The target is a bacterial polymerase nucleotidyl transferase domain-containing protein.

Target sequence: MPADLAYDEKGMGVDETLLNEIVRRVLSVARPDRIILFGSAATGQMTKDSDIDLLIVEPEPPNTRERSVEILHALVDIAYPFDVIVMRTERFERTKRFIGGIAYPANKYGRVIYEAA

Starting minibinder sequence: PTLESVLEAIEQRLRARFAGLGVTVELIQGVIYIIAPENKYIFFIDDDDPNLSVAEIIAALRRGLRRFQRAPGGDPEVKRITIDVVKQMIRELQ

The predicted pose of the binder on its target:
Amino acid sequence: MPADLAYDEKGMGVDETLLNEIVRRVLSVARPDRIILFGSAATGQMTKDSDIDLLIVEPEPPNTRERSVEILHALVDIAYPFDVIVMRTERFERTKRFIGGIAYPANKYGRVIYEAA
Amino acid sequence: PTLESVLEAIEQRLRARFAGLGVTVELIQGVIYIIAPENKYIFFIDDDDPNLSVAEIIAALRRGLRRFQRAPGGDPEVKRITIDVVKQMIRELQ
Repeated sequence: MPADLAYDEKGMGVDETLLNEIVRRVLSVARPDRIILFGSAATGQMTKDSDIDLLIVEPEPPNTRERSVEILHALVDIAYPFDVIVMRTERFERTKRFIGGIAYPANKYGRVIYEAA
Repeated sequence: PTLESVLEAIEQRLRARFAGLGVTVELIQGVIYIIAPENKYIFFIDDDDPNLSVAEIIAALRRGLRRFQRAPGGDPEVKRITIDVVKQMIRELQ
């Protein structure tokens, strides 16, 4: 349960249009099996200065850093700062329960905003 | 130095620092696994380009360190040792 919320009582209701647009833009350049919102945006502790943290779980990206740059470019005119990490699906599944990496908080506290069928 | 050689050096130093503490350290496919009696930890970087410059390796290590420091939970001593080793590596690369 979030202790301090930066959004209304419906959770991310004000952000639903934003989340849909984020998903659309990510899918325009990548073929993830999952997009996970994590960090303060997912835990309801977001402030006006917070980044929107995205983990893009993709089976076989050609180069994860290049893919993250492509996604950032696709998001460039949305008026929020984004922190985008692309991770291979195998690495996500192998590491999601280990403390210290991004997969752990994304798996434990994240909100899946897209999942491929 | 290459990213791979830097990660190998971090792995070796962690093994030395954890010697006798019942902590196993492994580097597998760019991820450093730290397996302690009650917790498992990872340290990784978010760039897999084999041709990173030294400056880019330092930047990637700093991003990985920031994520590791922010991760909730775990044994403070294991985390402190890991943070110290990575910080020392960054200082040596500068």

All structures here are modeled, and every effect on binding is a prediction rather than a measurement.

## Variant 1

Suppose the binder carried Arg67Tyr. Would it bind the target more poorly?

No, it is predicted to bind better, and becomes the reference, the design that later swaps build on and compete against. Both side chains rest on target Ile102, but an aromatic ring probably suits that nonpolar neighbor better than a charge does. Binder Phe68 also gains a backbone hydrogen bond to target Gly100.

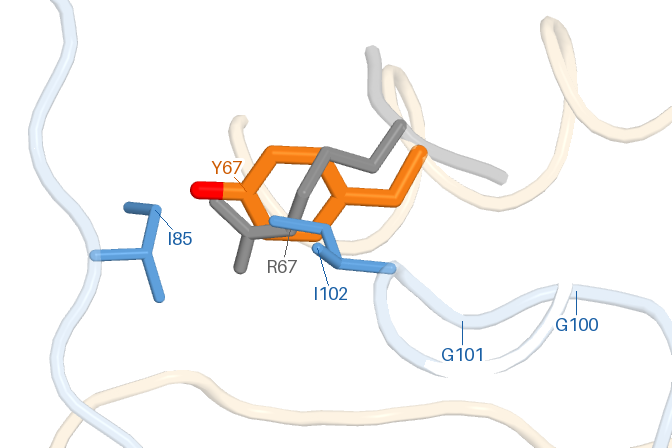
Arg67Tyr, with the old side chain gray, the new one orange, and target Ile85, Gly100, Gly101 and Ile102 blue. In every panel, a dashed line is a polar contact in that particular model; the text counts only contacts that most of the models share.

## Variant 2

How would Arg70Leu change the interaction?

It would likely weaken it, so Arg70 stays. Neither residue at this helix position keeps a steady hold on the target. Binder Val31 loses contact with target Arg91 and Thr95, but the link to the swap is unclear.

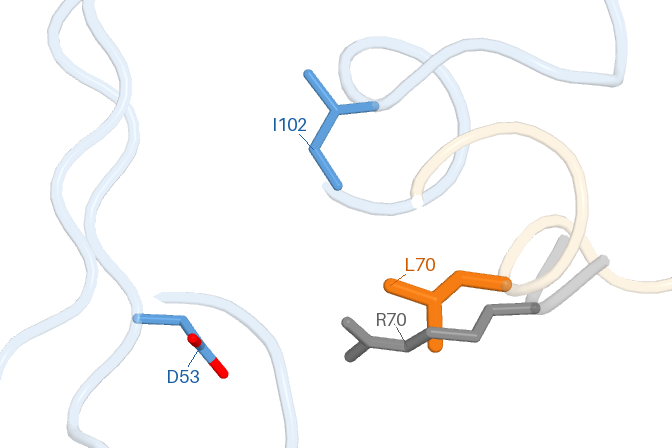
Arg70Leu, with target Asp53 and Ile102.

## Variant 3

If built, would Asn39Ile beat the reference at binding?

Probably not; they are predicted to be even, and Asn39 stays. Either residue lies against target Ile99, so extra hydrophobicity here brings no evident benefit.

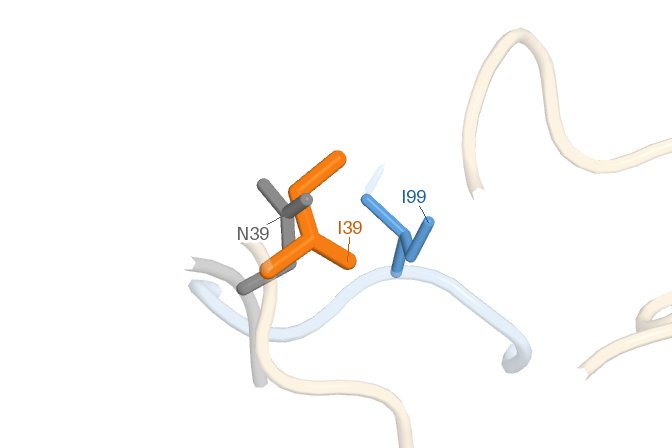
Asn39Ile, with target Ile99.

## Variant 4

Does Ile42Ala outperform the reference?

Yes, in predicted binding, and it becomes the reference. Alanine gives up isoleucine's contacts with target Thr95 and Gly101, but still touches target Phe98 and keeps the strand's backbone bond to target Ile99. Binder Phe44 picks up the surrendered contacts, suggesting that the smaller residue makes room for its ring.

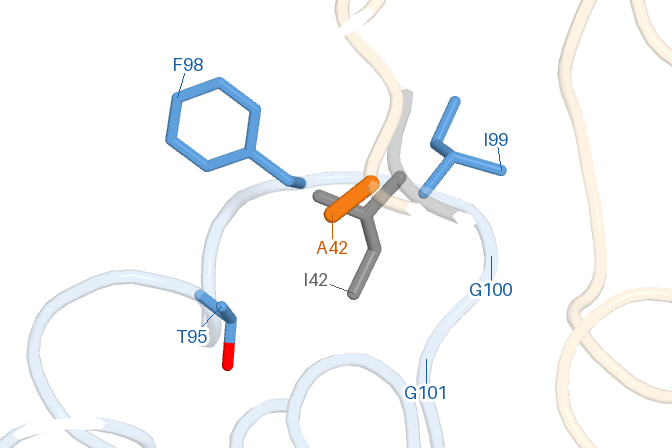
Ile42Ala, with target Thr95, Phe98, Ile99 and Gly101.

## Variant 5

Suppose Ala42Tyr were present. Would binding suffer?

Yes, it is predicted to, so Ala42 stays. Tyrosine reaches target Thr95 and hydrogen-bonds to the target backbone at Gly100, Ile102 and Ala103. However, binder Phe44 loses target Arg91 and Thr95, so the added bulk may displace a more useful neighbor.

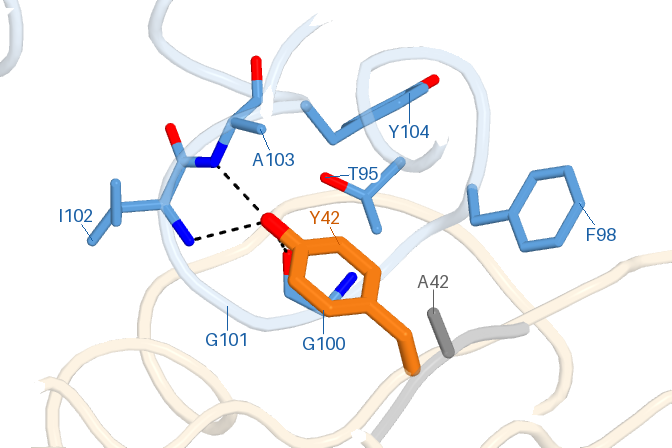
Ala42Tyr, with target Thr95, Gly100, Ile102 and Ala103.

## Variant 6

How would Ile45Leu affect the interaction?

It is expected to strengthen it, giving a new reference. This loop position loses a backbone hydrogen bond to target Arg91, and leucine only grazes target Arg91 and Ile102. The benefit may be indirect, since binder Phe44 now reaches target Ile102.

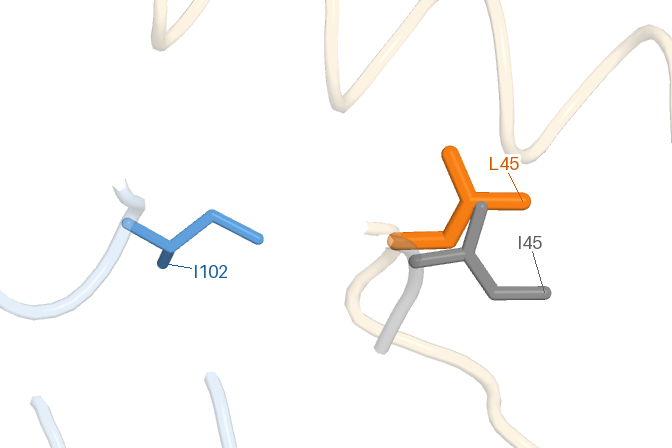
Ile45Leu, with target Ile102.

## Variant 7

Would Val31Asp + Phe68Glu + Ala71Arg beat the reference?

Probably not; its predicted binding falls short, and the swaps are dropped. Asp31 replaces valine's packing against target Arg91 and Thr95 with salt bridges to target Arg91 and Arg94. Glu68 only brushes target Gly100, where phenylalanine rested, and Arg71 meets target Ile99. Lost packing may outweigh the new charge pairs, though no single swap can be blamed.

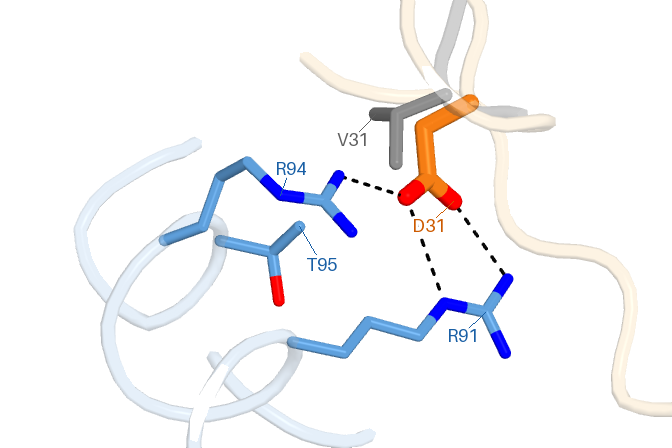
Val31Asp, with target Arg91, Arg94 and Thr95.

## Variant 8

Does Asp46Asn outperform the reference?

No, their computed binding is alike, and the reference stands. Aspartate's backbone bond to target Thr64 gives way to a hydrogen bond with the backbone of target Val86 and contact with target Met87, apparently an even trade.

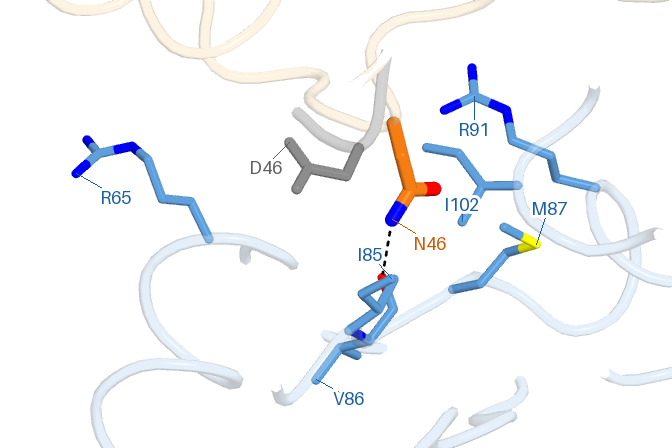
Asp46Asn, with target Val86, Met87 and Arg91.

## Variant 9

Suppose Leu45Pro + Asp46Asn were present. Would this be a poorer binder?

No, it is predicted to be a better one, and both swaps enter the reference. Pro45, like leucine, hardly touches the target. Asn46 again engages target Val86 and Met87, and now also hydrogen-bonds to target Arg91. Since Asp46Asn alone makes little difference, proline may help by stiffening the loop, on its own or in partnership with asparagine.

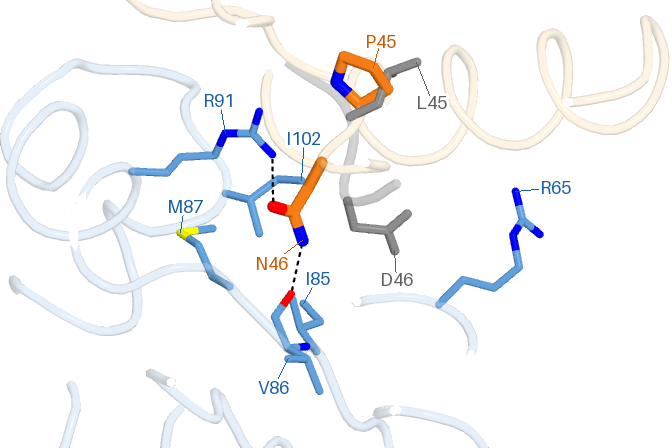
Leu45Pro + Asp46Asn, with target Val86, Met87, Arg91 and Ile102.

## Variant 10

How would Val31Gln + Lys40Tyr + Ala42Met change the interaction?

It is predicted to weaken it greatly, so none is kept. Gln31 only skims target Arg91 and Thr95, where valine sat closely. Tyr40 keeps target Phe98 but loses target Arg97. Met42 reaches target Thr95 and Gly101, while binder Phe44 loses target Met87. Poorer packing and crowding are plausible causes, not separable here.

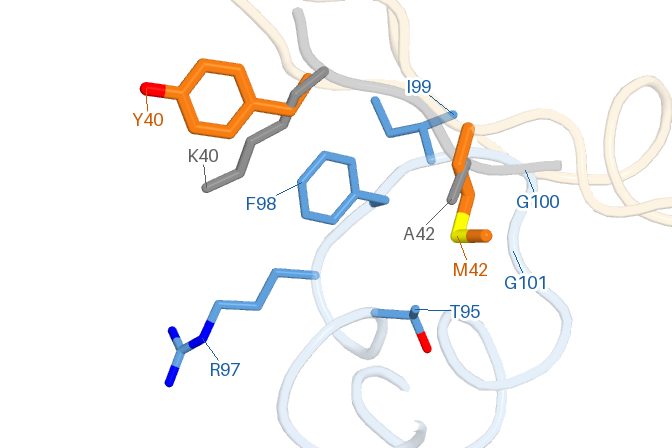
Lys40Tyr + Ala42Met, with target Thr95, Arg97, Phe98 and Gly101.

## Variant 11

If built, would Gln29Glu + Arg63Ile + Phe68Thr beat the reference?

Most likely, yes: predicted binding improves, and it becomes the reference. Glu29 adds a salt bridge to target Arg94, though it sits near the like-charged target Glu90. Ile63 loses arginine's salt bridge to target Asp83 and most of its contact with target Ile85. Thr68 replaces ring packing on target Gly100 with a side-chain hydrogen bond to that residue's backbone. This variant alone cannot assign the credit.

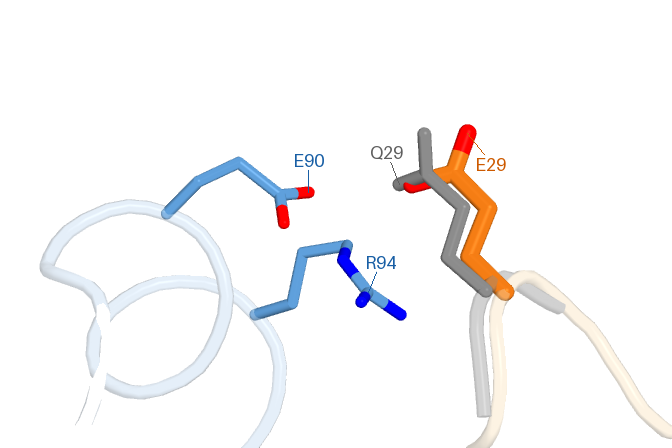
Gln29Glu, with target Glu90 and Arg94.

## Variant 12

Does Ile28Leu + Phe44Gly + Ala71Gly outperform the reference?

No, it underperforms in the predictions and is set aside. Leu28 preserves a backbone bond to target Arg94, and Gly71 loses only faint contacts. Gly44 removes the ring that lay against target Met87, Arg91, Thr95, Gly101 and Ile102, a likely cost, though not an isolated one.

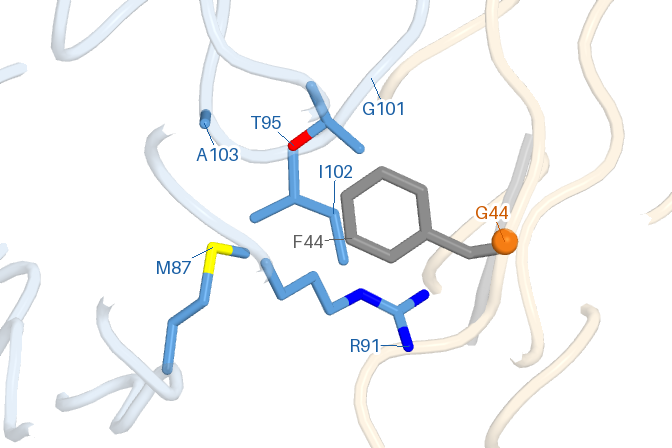
Phe44Gly, with target Met87, Arg91, Thr95, Gly101 and Ile102.

## Variant 13

Suppose Glu29Gln were present. Would binding be poorer?

No, it is predicted to be about as good, and Glu29 stays. Glutamine keeps the backbone bonds to target Arg91 and Arg94, shedding both the salt bridge and the repulsion from target Glu90, which may cancel. This points to Arg63Ile, Phe68Thr or both as the source of variant 11's gain.

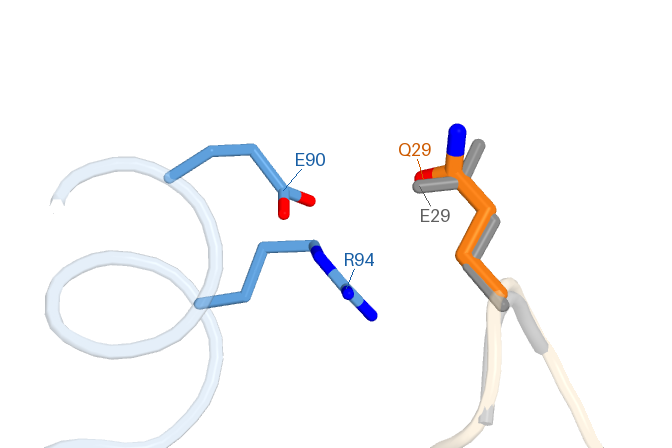
Glu29Gln, with target Glu90 and Arg94.

## Variant 14

How would Glu29Asp + Lys40Arg + Pro72Glu alter the interaction?

Little change is expected, and the reference stands. The shorter Asp29 loses its bonds to target Arg94, Arg40 retains lysine's contacts with target Phe98 and Ile99, and Glu72 scarcely reaches proline's partner, target Tyr109. The contacts do not explain why these losses cost so little.

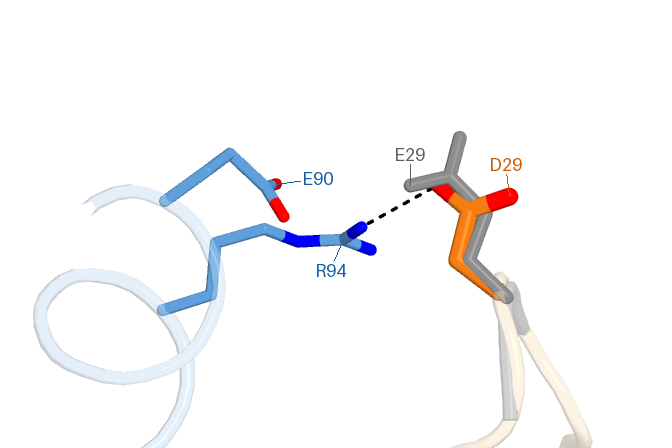
Glu29Asp, with target Glu90 and Arg94.

## Variant 15

Would Gly30Gln + Tyr67Met + Gly73Ser beat the reference?

Probably not; its modeled binding falls short, so it is dropped. Gln30 gains a hydrogen bond to target Arg91, and Ser73 makes no lasting contact. Met67 keeps target Ile102 and Pro105 but loses target Phe38 and Ile85. Tyrosine's broad ring may cover this nonpolar patch better, although the other swaps could contribute.

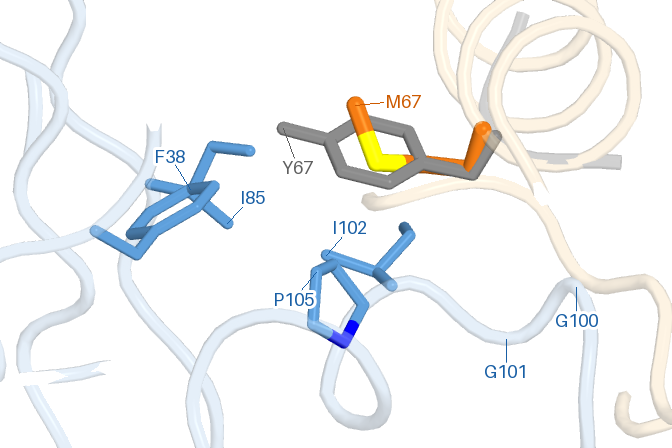
Tyr67Met, with target Phe38, Ile85, Ile102 and Pro105.

## Variant 16

Does Ile63His + Ala71Gly outperform the reference?

No, it is predicted to bind less well, and neither swap is kept. His63 sits more closely against target Ile85 than isoleucine does, while Gly71 loses alanine's light touch on target Ile99 and Gly100. Glycine might loosen the binder's loop, but the contacts offer no clear cause.

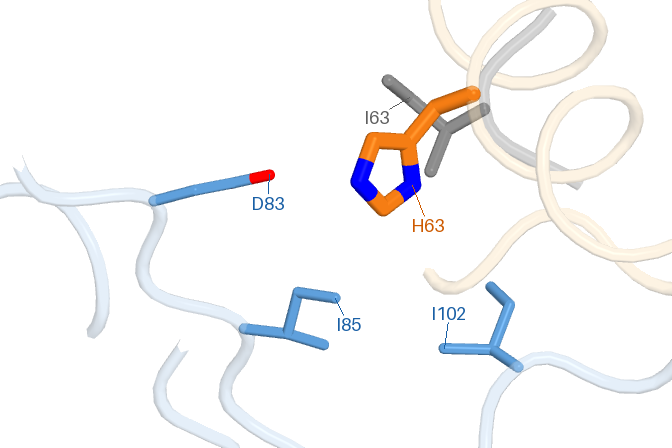
Ile63His, with target Asp83, Ile85 and Ile102.

## Variant 17

Suppose Ile28Tyr + Asn39Trp + Thr68Gln were present. Would this be a poorer binder?

Yes, far poorer by prediction, so the reference holds. Tyr28 and Gln68 add packing against target Arg94 and Gly100 respectively, and Trp39 stays on target Ile99. Yet binder Glu29 loses its salt bridge, binder Tyr33 leaves target Thr95, and binder Ala42 loses its backbone bond to target Gly101. The larger side chains may together shift the binder's seating.

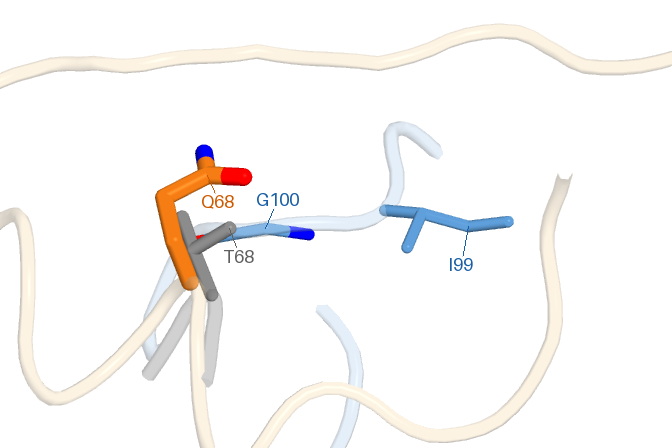
Thr68Gln, with target Ile99 and Gly100.

## Variant 18

How would Val31Gln alone change the interaction?

It is predicted to weaken it sharply, so Val31 stays. Glutamine keeps target Thr95 but loses target Arg91, while binder Ile28 and Tyr33 lose target Arg94 and Thr95 respectively. A compact nonpolar residue seems to fit this target helix best, consistent with variants 7 and 10.

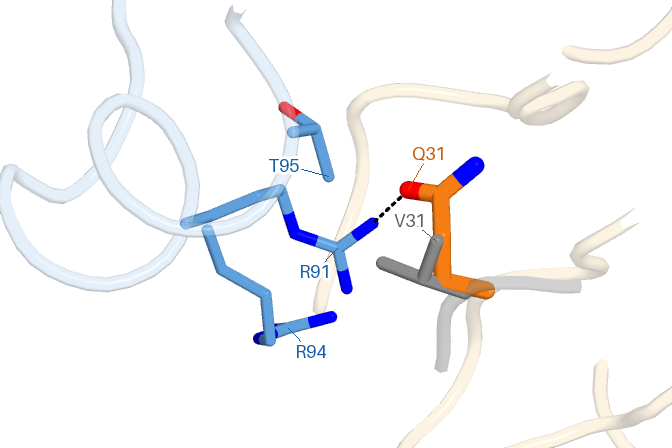
Val31Gln, with target Arg91, Arg94 and Thr95.

## What the predictions favor

The best design overall is variant 11, predicted to bind far better than the start. It carries Gln29Glu + Ile42Ala + Ile45Pro + Asp46Asn + Arg63Ile + Arg67Tyr + Phe68Thr.

Its sequence: PTLESVLEAIEQRLRARFAGLGVTVELIEGVIYIIAPENKYAFFPNDDDPNLSVAEIIAALRIGLRYTQRAPGGDPEVKRITIDVVKQMIRELQ

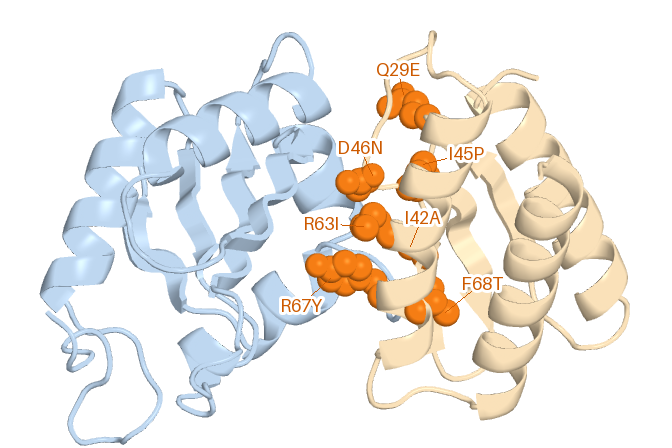
The final complex, with the target pale blue, the binder pale orange, and side chains that differ from the start as orange spheres.

The predictions favor a binder strand whose positions 40 and 42 bond backbone to backbone with the target's Ile99–Gly101 loop. Around it, they favor compact, nonpolar Val31 against the target helix, small Ala42 beside aromatic Phe44, and Tyr67 over the target's nonpolar patch at Ile102. Rigid Pro45 and hydrogen-bonding Thr68 are supported only in combinations. Binder Asp47, Asp48 and Asp49 complement target Arg65 and Arg88, though their value is untested.

Binder positions 29 and 40 appear to tolerate similar residues. The predictions disfavor polar residues at 31, bulk at 42, leucine at 70, and combinations that remove the ring at 44 or 67. New hydrogen bonds and salt bridges seem a poor trade when they disturb the packing of Val31 or Phe44.